How does a binder grip a surface where arginines and a lysine crowd around a few nonpolar side chains? Charged groups are costly to pull out of water, while their oily neighbours prefer to be covered. This site on the Campylobacter heat shock repressor HspR poses that problem to a nanobody. All structures and binding outcomes here are computed, not measured.

Target sequence: MSQKVEYLISAVAKMFDIHPQTLRQYEKEGLVEPSRSDGKMRLYSAEDIERVREVLRLTRQMGVNLAGAKLILELQSKISYYESLLKEKPSKNALVKSAKYEIVFLDSKNKP

Starting nanobody: EVQLVESGGGLVQAGGSLRLSCVASGISISDNDLAWYRQPPGNERDWVATIDDEQPFYADSVKGRFTVSRDNAKNTLYLQMNSLEPEDTATYYCWDILFDIWGQGTLVTVSS

Co-folded model of the target and the binder:
């Protein structure tokens, strides 16, 4: 198993300056799904933290409600999945996957 | 000031029972994830029990002997310890997992 850095819910809440119950709400809404330790503590991976960051961007910066954020994340996941299928082809397909599926109303221009 | 204060520890004969209390002040523990840990003399802290979303979880070493519960009206977490064994000797700590707040501990000594 590869070495991973994982964070407790309290650390993630401090990282984003949010109440930890907000993170519990995101889990209940299916927006993030942290793993559990043997003591049943939530463990957030780097991927989970990036997901929390995106939910906060959608809700706080763009004013999207949680239902909308869930849909956007689901669509982004589908786009990522299809982009991964294209990667099994020659490198020219990597140009095809750039930006076409990014939702234009998103606040960030930092997409690779 | 936010505090968790444990009480109810003491000296007990093997096979006896104790009930530990953890009283919170400065925060509400309603709906928080809460845990009991213990630190045997000269050893690291070990997980004992967790209450998450009103569901209890126990370390294998205490299953069937210990019961965790919460009284939201009194803002208090409990640990009922039955059939105590000398290896249960430790300082017992409560932990509010969501806010990363620890109590100062209460010593339990189980004599053979």
């Amino acid at each position: 198993m590869s070495q991973k850095v994982e964070y407790l819910i309290s650390a993630v809440a401090k990282m984003f300056d949010i109440h930890p119950q907000t993170l519990r709400q995101y889990e209940k809404e299916g927006l993030v799904e942290p793993s559990r330790s043997d003591g049943k503590m939530r463990l957030y991976s780097a991927e989970d933290i990036e997901r929390v960051r995106e939910v906060l961007r959608l809700t706080r910066q763009m004013g999207v409600n949680l239902a909308g954020a869930k849909l956007i994340l689901e669509l982004q996941s589908k786009i990522s999945y299809y982009e991964s299928l294209l990667k099994e082809k020659p490198s020219k397909n990597a140009l095809v996957k750039s930006a076409k599926y990014e939702i234009v109303f998103l606040d960030s221009k930092n997409k690779p | 000031e936010v505090q968790l204060v444990e009480s109810g520890g003491g000296l007990v004969q093997a096979g006896g029972s104790l009930r530990l209390s953890c009283v919170a002040s400065g925060i509400s523990i309603s709906d928080n994830d809460l845990a009991w840990y213990r630190q045997p003399p000269g050893n690291e802290r070990d997980w004992v029990a967790t209450i998450d979303d009103e569901q209890p979880f126990y370390a294998d070493s205490v299953k069937g002997r210990f019961t965790v519960s919460r009284d939201n009206a009194k803002n208090t977490l409990y640990l009922q310890m039955n059939s105590l064994e000398p290896e249960d000797t430790a300082t017992y700590y409560c932990w509010d997992i969501l806010f990363d707040i620890w109590g100062q501990g209460t010593l339990v000594t189980v004599s053979s």

Numbering is sequential along each chain and follows no antibody scheme. Initially, binder Asp33 in CDR1 and Asp52 in CDR2 pair with target arginines, while CDR3 covers target Leu8, Ile9, His19, Pro20 and Met41. Each variant edits the reference, meaning the best binder so far, and is compared with it.

## Position 100

Is threonine in place of Asp100 deleterious to binding?

Result: Yes, it is predicted to be severely deleterious. Binder Asp100 only grazes target Ser10, yet the variant cannot be placed reliably on HspR. So slight a contact does not explain the loss.

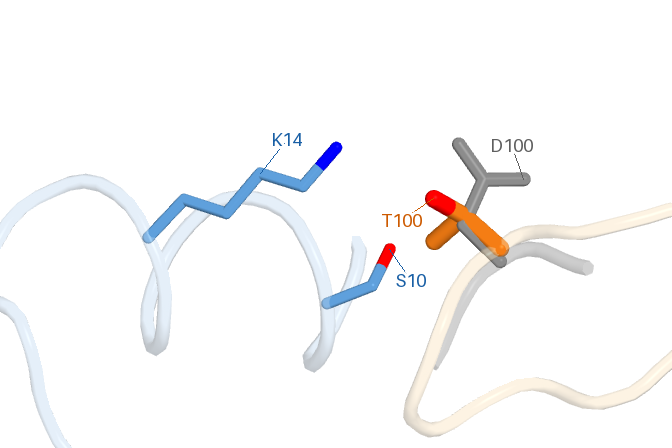
Threonine (orange) in place of Asp100 (gray), overlaid on the reference pose, with target Ser10 and Lys14 (blue). Only one of the repeated predictions is pictured each time, with dashes for its possible hydrogen bonds; a bond that most other predictions lack is treated as absent in the text.

## Positions 52 and 99

Are tryptophans in place of Asp52 and Phe99 an upgrade?

Result: No, they are a predicted downgrade. Binder position 52 trades salt bridges with target Arg24, Arg36 and Arg42 for packing against Arg36. Binder Trp99 still meets target Pro20 but leaves His19. Lost charge pairing is a plausible cause, though either edit could contribute.

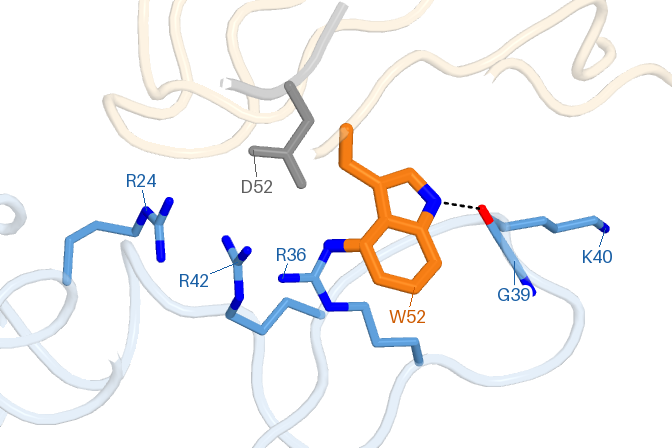
Tryptophan in place of Asp52, with target Arg24, Arg36, Gly39, Lys40 and Arg42.

## Position 57

With tryptophan in place of Phe57, would the binder hold on more firmly?

Result: No, its modelled grip is about the same. Either ring rests against target Lys40, so the extra bulk apparently adds little. The starting design remains the reference.

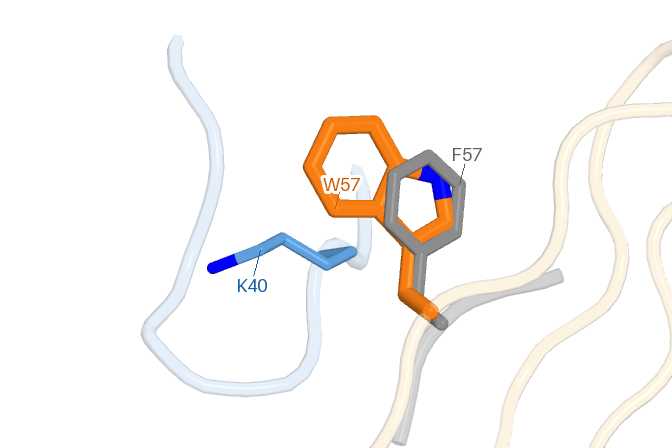
Tryptophan in place of Phe57, with target Lys40.

## Positions 98 and 99

Is affinity likely to rise or fall with valine in place of Leu98 and leucine in place of Phe99?

Result: It is predicted to fall sharply. The original pair covers target Ile9, His19, Pro20 and Arg24, and the variant has no dependable docking arrangement. Shrinking both side chains may leave too little contact.

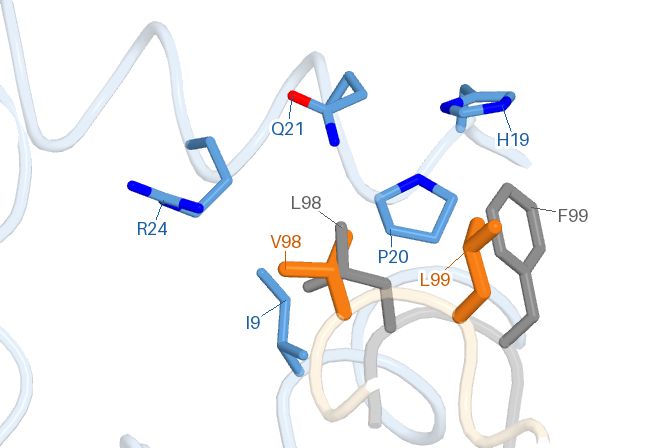
Valine and leucine in place of Leu98 and Phe99, with target Ile9, His19, Pro20 and Arg24.

## Positions 54, 56 and 57

If the binder carried arginine in place of Glu54, threonine in place of Pro56 and asparagine in place of Phe57, would binding strengthen?

Result: Yes, predicted binding strengthens, and this becomes the reference. Binder Glu54 has no stable partner, whereas Arg54 pairs with target Glu27, despite lying near the positive Arg36 and Arg42. Binder Asn57 replaces packing against target Lys40 with a hydrogen bond to the Gly39 backbone. Neither residue at binder position 56 makes lasting contact. The new polar pairings may help, but the three edits share the credit.

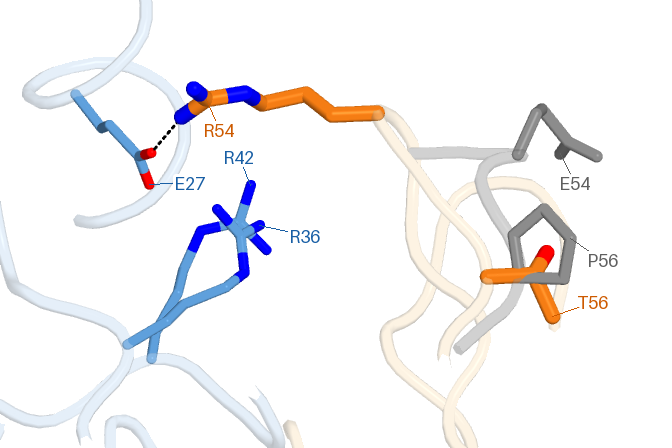
Arginine and threonine in place of Glu54 and Pro56, the old binder overlaid on the new pose, with target Glu27, Arg36 and Arg42.

## Positions 33 and 97

What happens to affinity with tyrosine in place of Asp33 and asparagine in place of Ile97?

Result: Computed affinity falls steeply, and no convincing complex forms. The edits remove an acid that bridges target Arg24 and Arg42 and a nonpolar partner for target Met41. Either loss could matter.

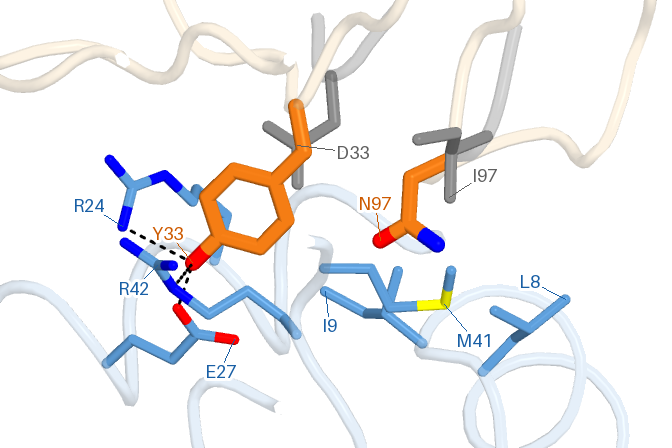
Tyrosine and asparagine in place of Asp33 and Ile97, with target Arg24, Met41 and Arg42.

## Positions 32 and 98

Are histidine in place of Asn32 and isoleucine in place of Leu98 deleterious?

Result: No, they are predicted to be advantageous, and both carry forward. Binder His32 hydrogen-bonds to target Gln21, which the reference's asparagine only brushes. Binder Ile98 keeps contact with target Ile9 and Arg24 but releases Pro20. Two salt bridges lapse elsewhere, so the contacts only partly explain the gain.

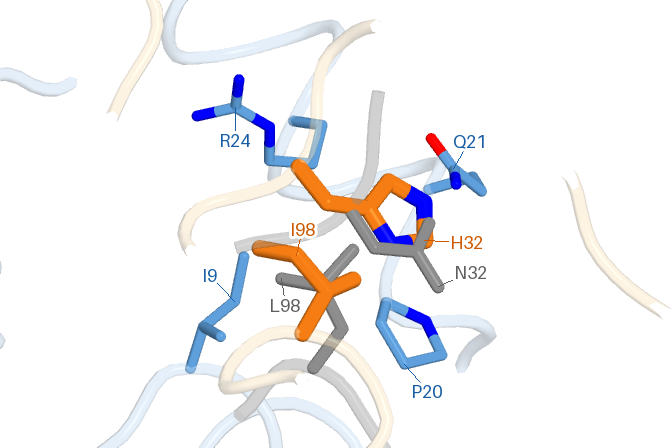
Histidine and isoleucine in place of Asn32 and Leu98, with target Ile9, Pro20, Gln21 and Arg24.

## Positions 52 and 54

Are tryptophan in place of Asp52 and tyrosine in place of Arg54 an upgrade?

Result: No, they are a large predicted downgrade. Binder Trp52 lies against target Arg36, Met41 and Arg42 but forfeits salt bridges to both arginines. Binder Tyr54 removes a positive charge near target Arg42 yet finds no partner. Added packing seems a poor substitute for charge pairing.

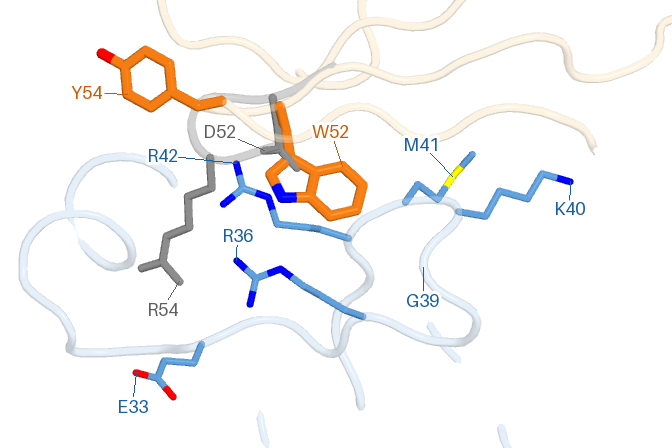
Tryptophan and tyrosine in place of Asp52 and Arg54, with target Arg36, Met41 and Arg42.

## Positions 31, 53 and 98

Would the binder hold more firmly with leucine in place of Asp31, tyrosine in place of Asp53 and proline in place of Ile98?

Result: No, its predicted hold is far weaker and its placement uncertain. The departing acids pair with target Lys28 and Arg42, and the isoleucine contacts target Ile9 and Arg24. Proline could also distort CDR3, but these effects cannot be separated.

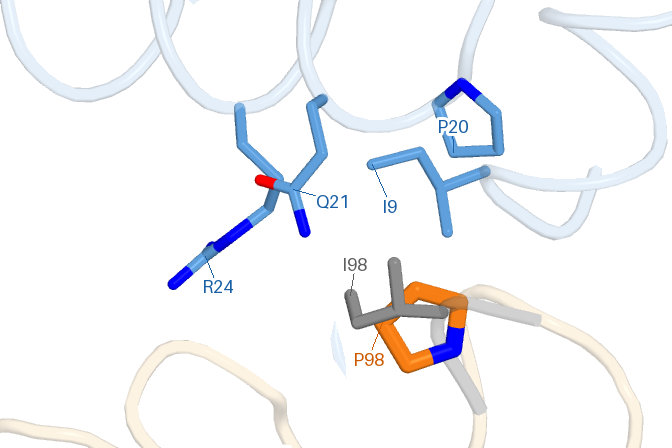
Proline in place of Ile98, overlaid on the reference pose, with target Ile9, Pro20, Gln21 and Arg24.

## Position 98

Is aspartate in place of Ile98 likely to gain or lose affinity?

Result: A gain is predicted, and Asp98 joins the reference. Where isoleucine leans against target Ile9 and Arg24, aspartate forms a salt bridge with Arg24 and touches Pro20. This lone edit suggests that matching the arginine's charge is worth more than covering it, although other salt bridges also rearrange.

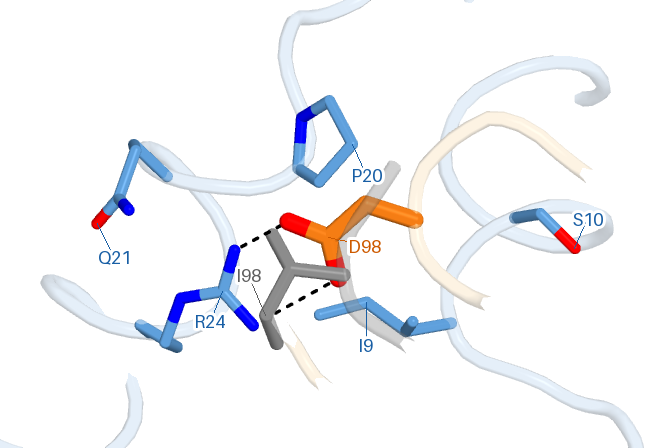
Aspartate in place of Ile98, with target Ile9, Pro20 and Arg24.

## Position 33

If the binder carried tyrosine in place of Asp33, would binding strengthen?

Result: No, modelled binding weakens drastically, leaving no trustworthy bound structure. Binder Asp33 touches target Ile9 and bridges Arg24 and Arg42. A bulky neutral ring probably suits neither the space nor the charge.

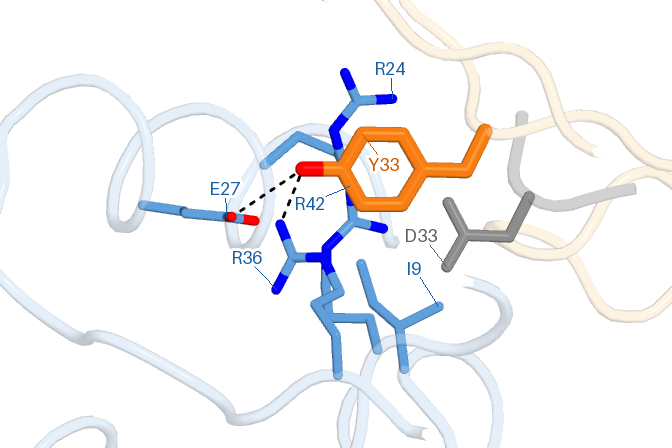
Tyrosine in place of Asp33, with target Ile9, Arg24 and Arg42.

## Position 30

What happens to affinity with aspartate in place of Ser30?

Result: Predicted affinity holds steady, and the reference keeps serine. Binder Ser30 skims target Gln21, while aspartate contacts nothing consistently. Negative charge without a partner appears to offer little.

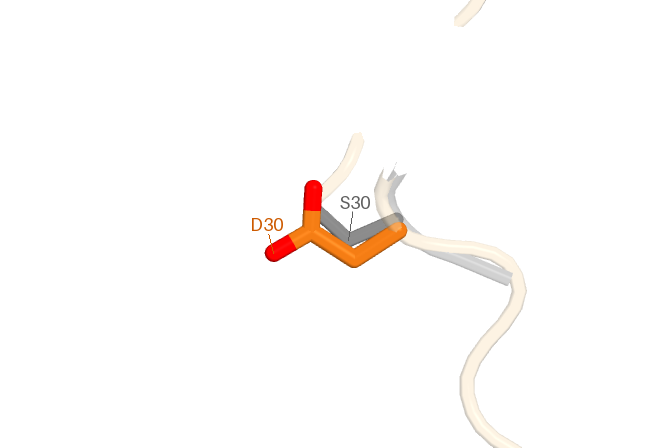
Aspartate in place of Ser30, with no target residue close enough to draw.

## Positions 54, 57 and 98

Are glutamate in place of Arg54, phenylalanine in place of Asn57 and leucine in place of Asp98 deleterious?

Result: Yes, the predicted harm is large. Restoring these starting residues removes salt bridges to target Glu27 and Arg24 and a hydrogen bond to the target's Lys40 backbone. Binder Leu98 touches target Ile9, Pro20, Gln21 and Arg24, but broader packing apparently cannot compensate.

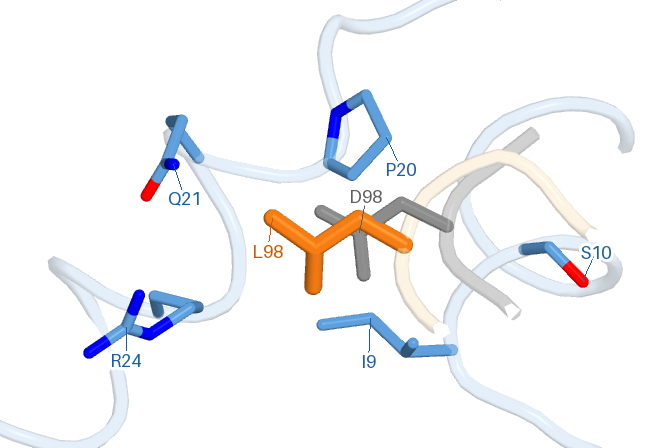
Leucine in place of Asp98, with target Ile9, Pro20, Gln21 and Arg24.

## Position 54

Is lysine in place of Arg54 an upgrade?

Result: No, it is a predicted sideways move, so arginine stays. Lysine preserves the salt bridge to target Glu27 and avoids the close approach to target Arg36. Either positive side chain seems adequate.

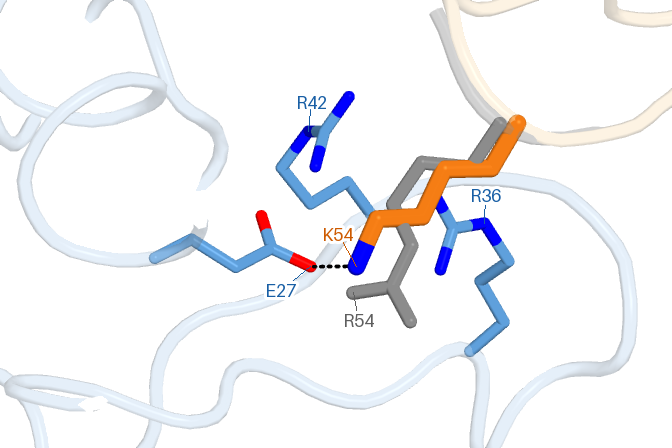
Lysine in place of Arg54, with target Glu27, Arg36 and Arg42.

## Positions 30, 33 and 52

Would the binder hold more firmly with asparagine in place of Ser30, threonine in place of Asp33 and leucine in place of Asp52?

Result: No, it is expected to hold far less firmly, and it docks unreliably. Binder Ser30 makes little contact, whereas the two aspartates together engage target Arg24, Arg36 and Arg42. Losing those acids is the likelier cause.

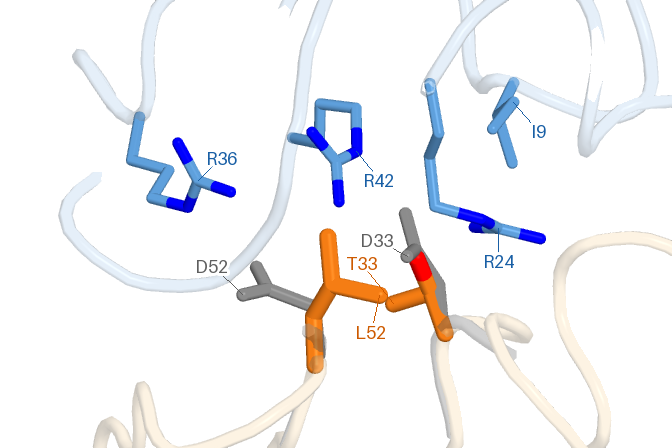
Threonine and leucine in place of Asp33 and Asp52, overlaid on the reference pose, with target Ile9, Arg24, Arg36 and Arg42.

## Position 55

Is aspartate in place of Gln55 likely to gain or lose affinity?

Result: A loss is predicted. Glutamine rests against target Arg36, but aspartate makes no persistent contact, perhaps because it is too short. Binder Asn57 also shifts from target Lys40 to Gly39. A nearby arginine does not guarantee a salt bridge.

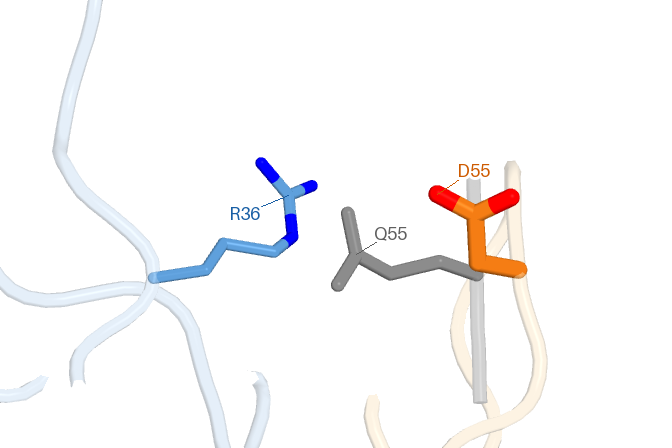
Aspartate in place of Gln55, with target Arg36.

## Positions 30 and 98

If the binder carried glutamates in place of Ser30 and Asp98, would binding strengthen?

Result: No, predicted binding weakens. Binder Glu30 hardly reaches the target. Binder Glu98 keeps the bridge to target Arg24, but binder Asp33 loses its own, and Phe99 leaves target Pro20. The longer acid may unsettle its neighbours.

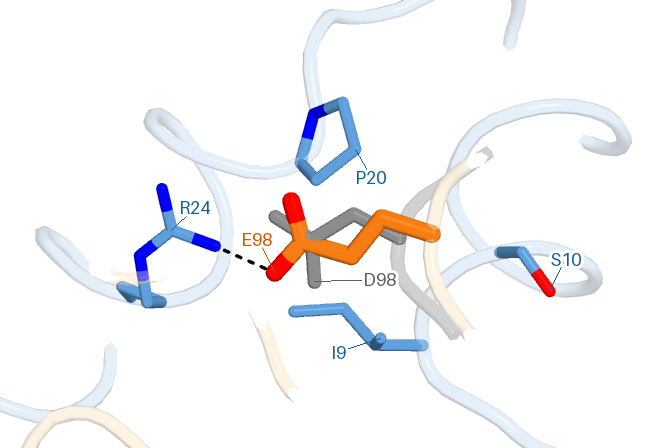
Glutamate in place of Asp98, with target Ile9, Ser10, Pro20 and Arg24.

## Position 50

What happens to affinity with glutamate in place of Thr50?

Result: Computed affinity plunges, and no credible complex emerges. Threonine hydrogen-bonds to the target's Lys40 backbone and nestles against Met41. A long, charged side chain probably cannot reproduce that close fit.

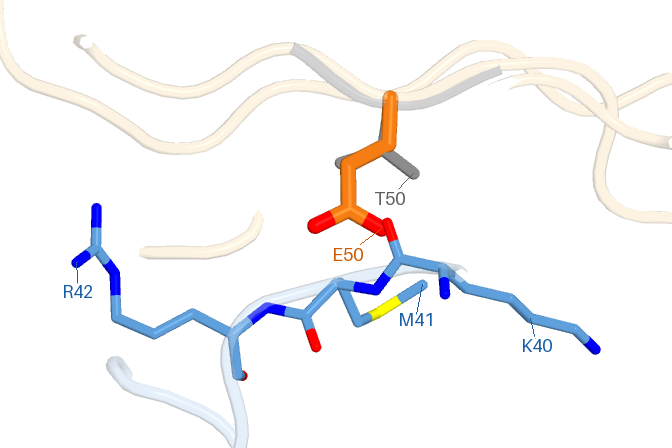
Glutamate in place of Thr50, overlaid on the reference pose, with target Lys40, Met41 and Arg42.

## Positions 33, 52 and 53

Are glutamates in place of Asp33 and Asp53, with phenylalanine in place of Asp52, deleterious?

Result: Yes, they are predicted to be highly deleterious. Binder Glu33 retains both salt bridges, but Phe52 gives up pairing with target Arg36 to lie against Arg24, and binder Glu53 loses target Arg24 and Arg42. The broken pairings plausibly explain the decline.

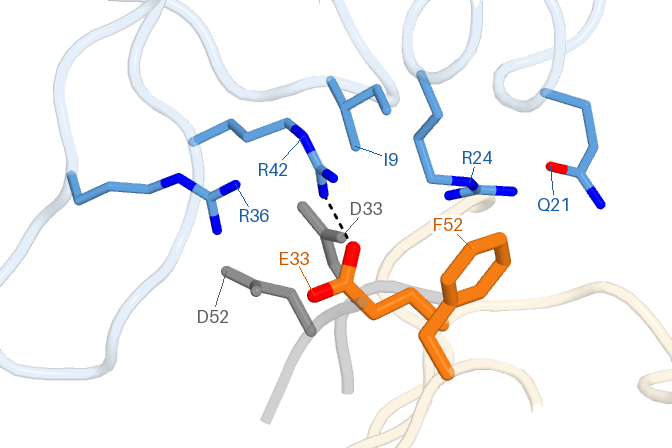
Glutamate and phenylalanine in place of Asp33 and Asp52, with target Arg24, Arg36 and Arg42.

## What does HspR want from a binder?

The best design has histidine in place of Asn32, arginine in place of Glu54, threonine in place of Pro56, asparagine in place of Phe57 and aspartate in place of Leu98. Its interface is confidently modelled, and its predicted binding far exceeds the starting nanobody's.

Final sequence: EVQLVESGGGLVQAGGSLRLSCVASGISISDHDLAWYRQPPGNERDWVATIDDRQTNYADSVKGRFTVSRDNAKNTLYLQMNSLEPEDTATYYCWDIDFDIWGQGTLVTVSS

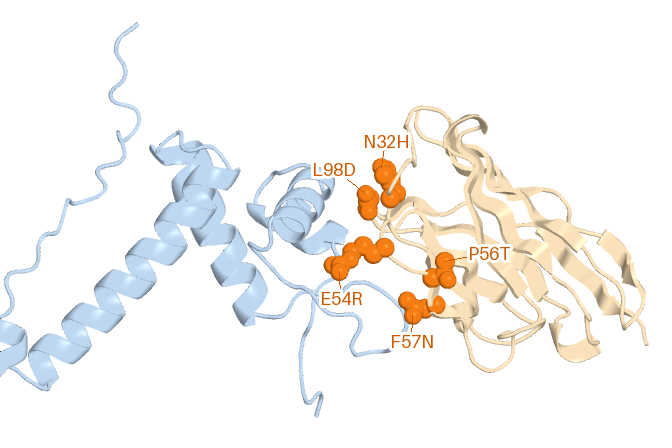
The final complex, with the target pale blue, the binder pale orange and side chains that differ from the start as orange spheres.

The predictions favor short, well-placed acids: binder aspartates at 33, 52, 53 and 98 facing target Arg24, Arg36 and Arg42. Single edits support 33 and 98, while the evidence for 52 and 53 comes from combinations. They also favor arginine or lysine at binder position 54 opposite target Glu27, glutamine at 55 against target Arg36, and the compact polar Thr50 and Asn57 along the target's Lys40 backbone. Binder Trp95, Ile97 and Phe99 supply nonpolar cover for target Leu8, Met41, His19 and Pro20.

The predictions disfavor replacing the central acids with neutral or bulky groups, and shrinking the CDR3 contacts. Variants that lengthen those acids also fare worse, though always alongside other edits. Nor is negative charge favored everywhere: it adds nothing at binder position 30, hurts at 55 and hurts badly at 50.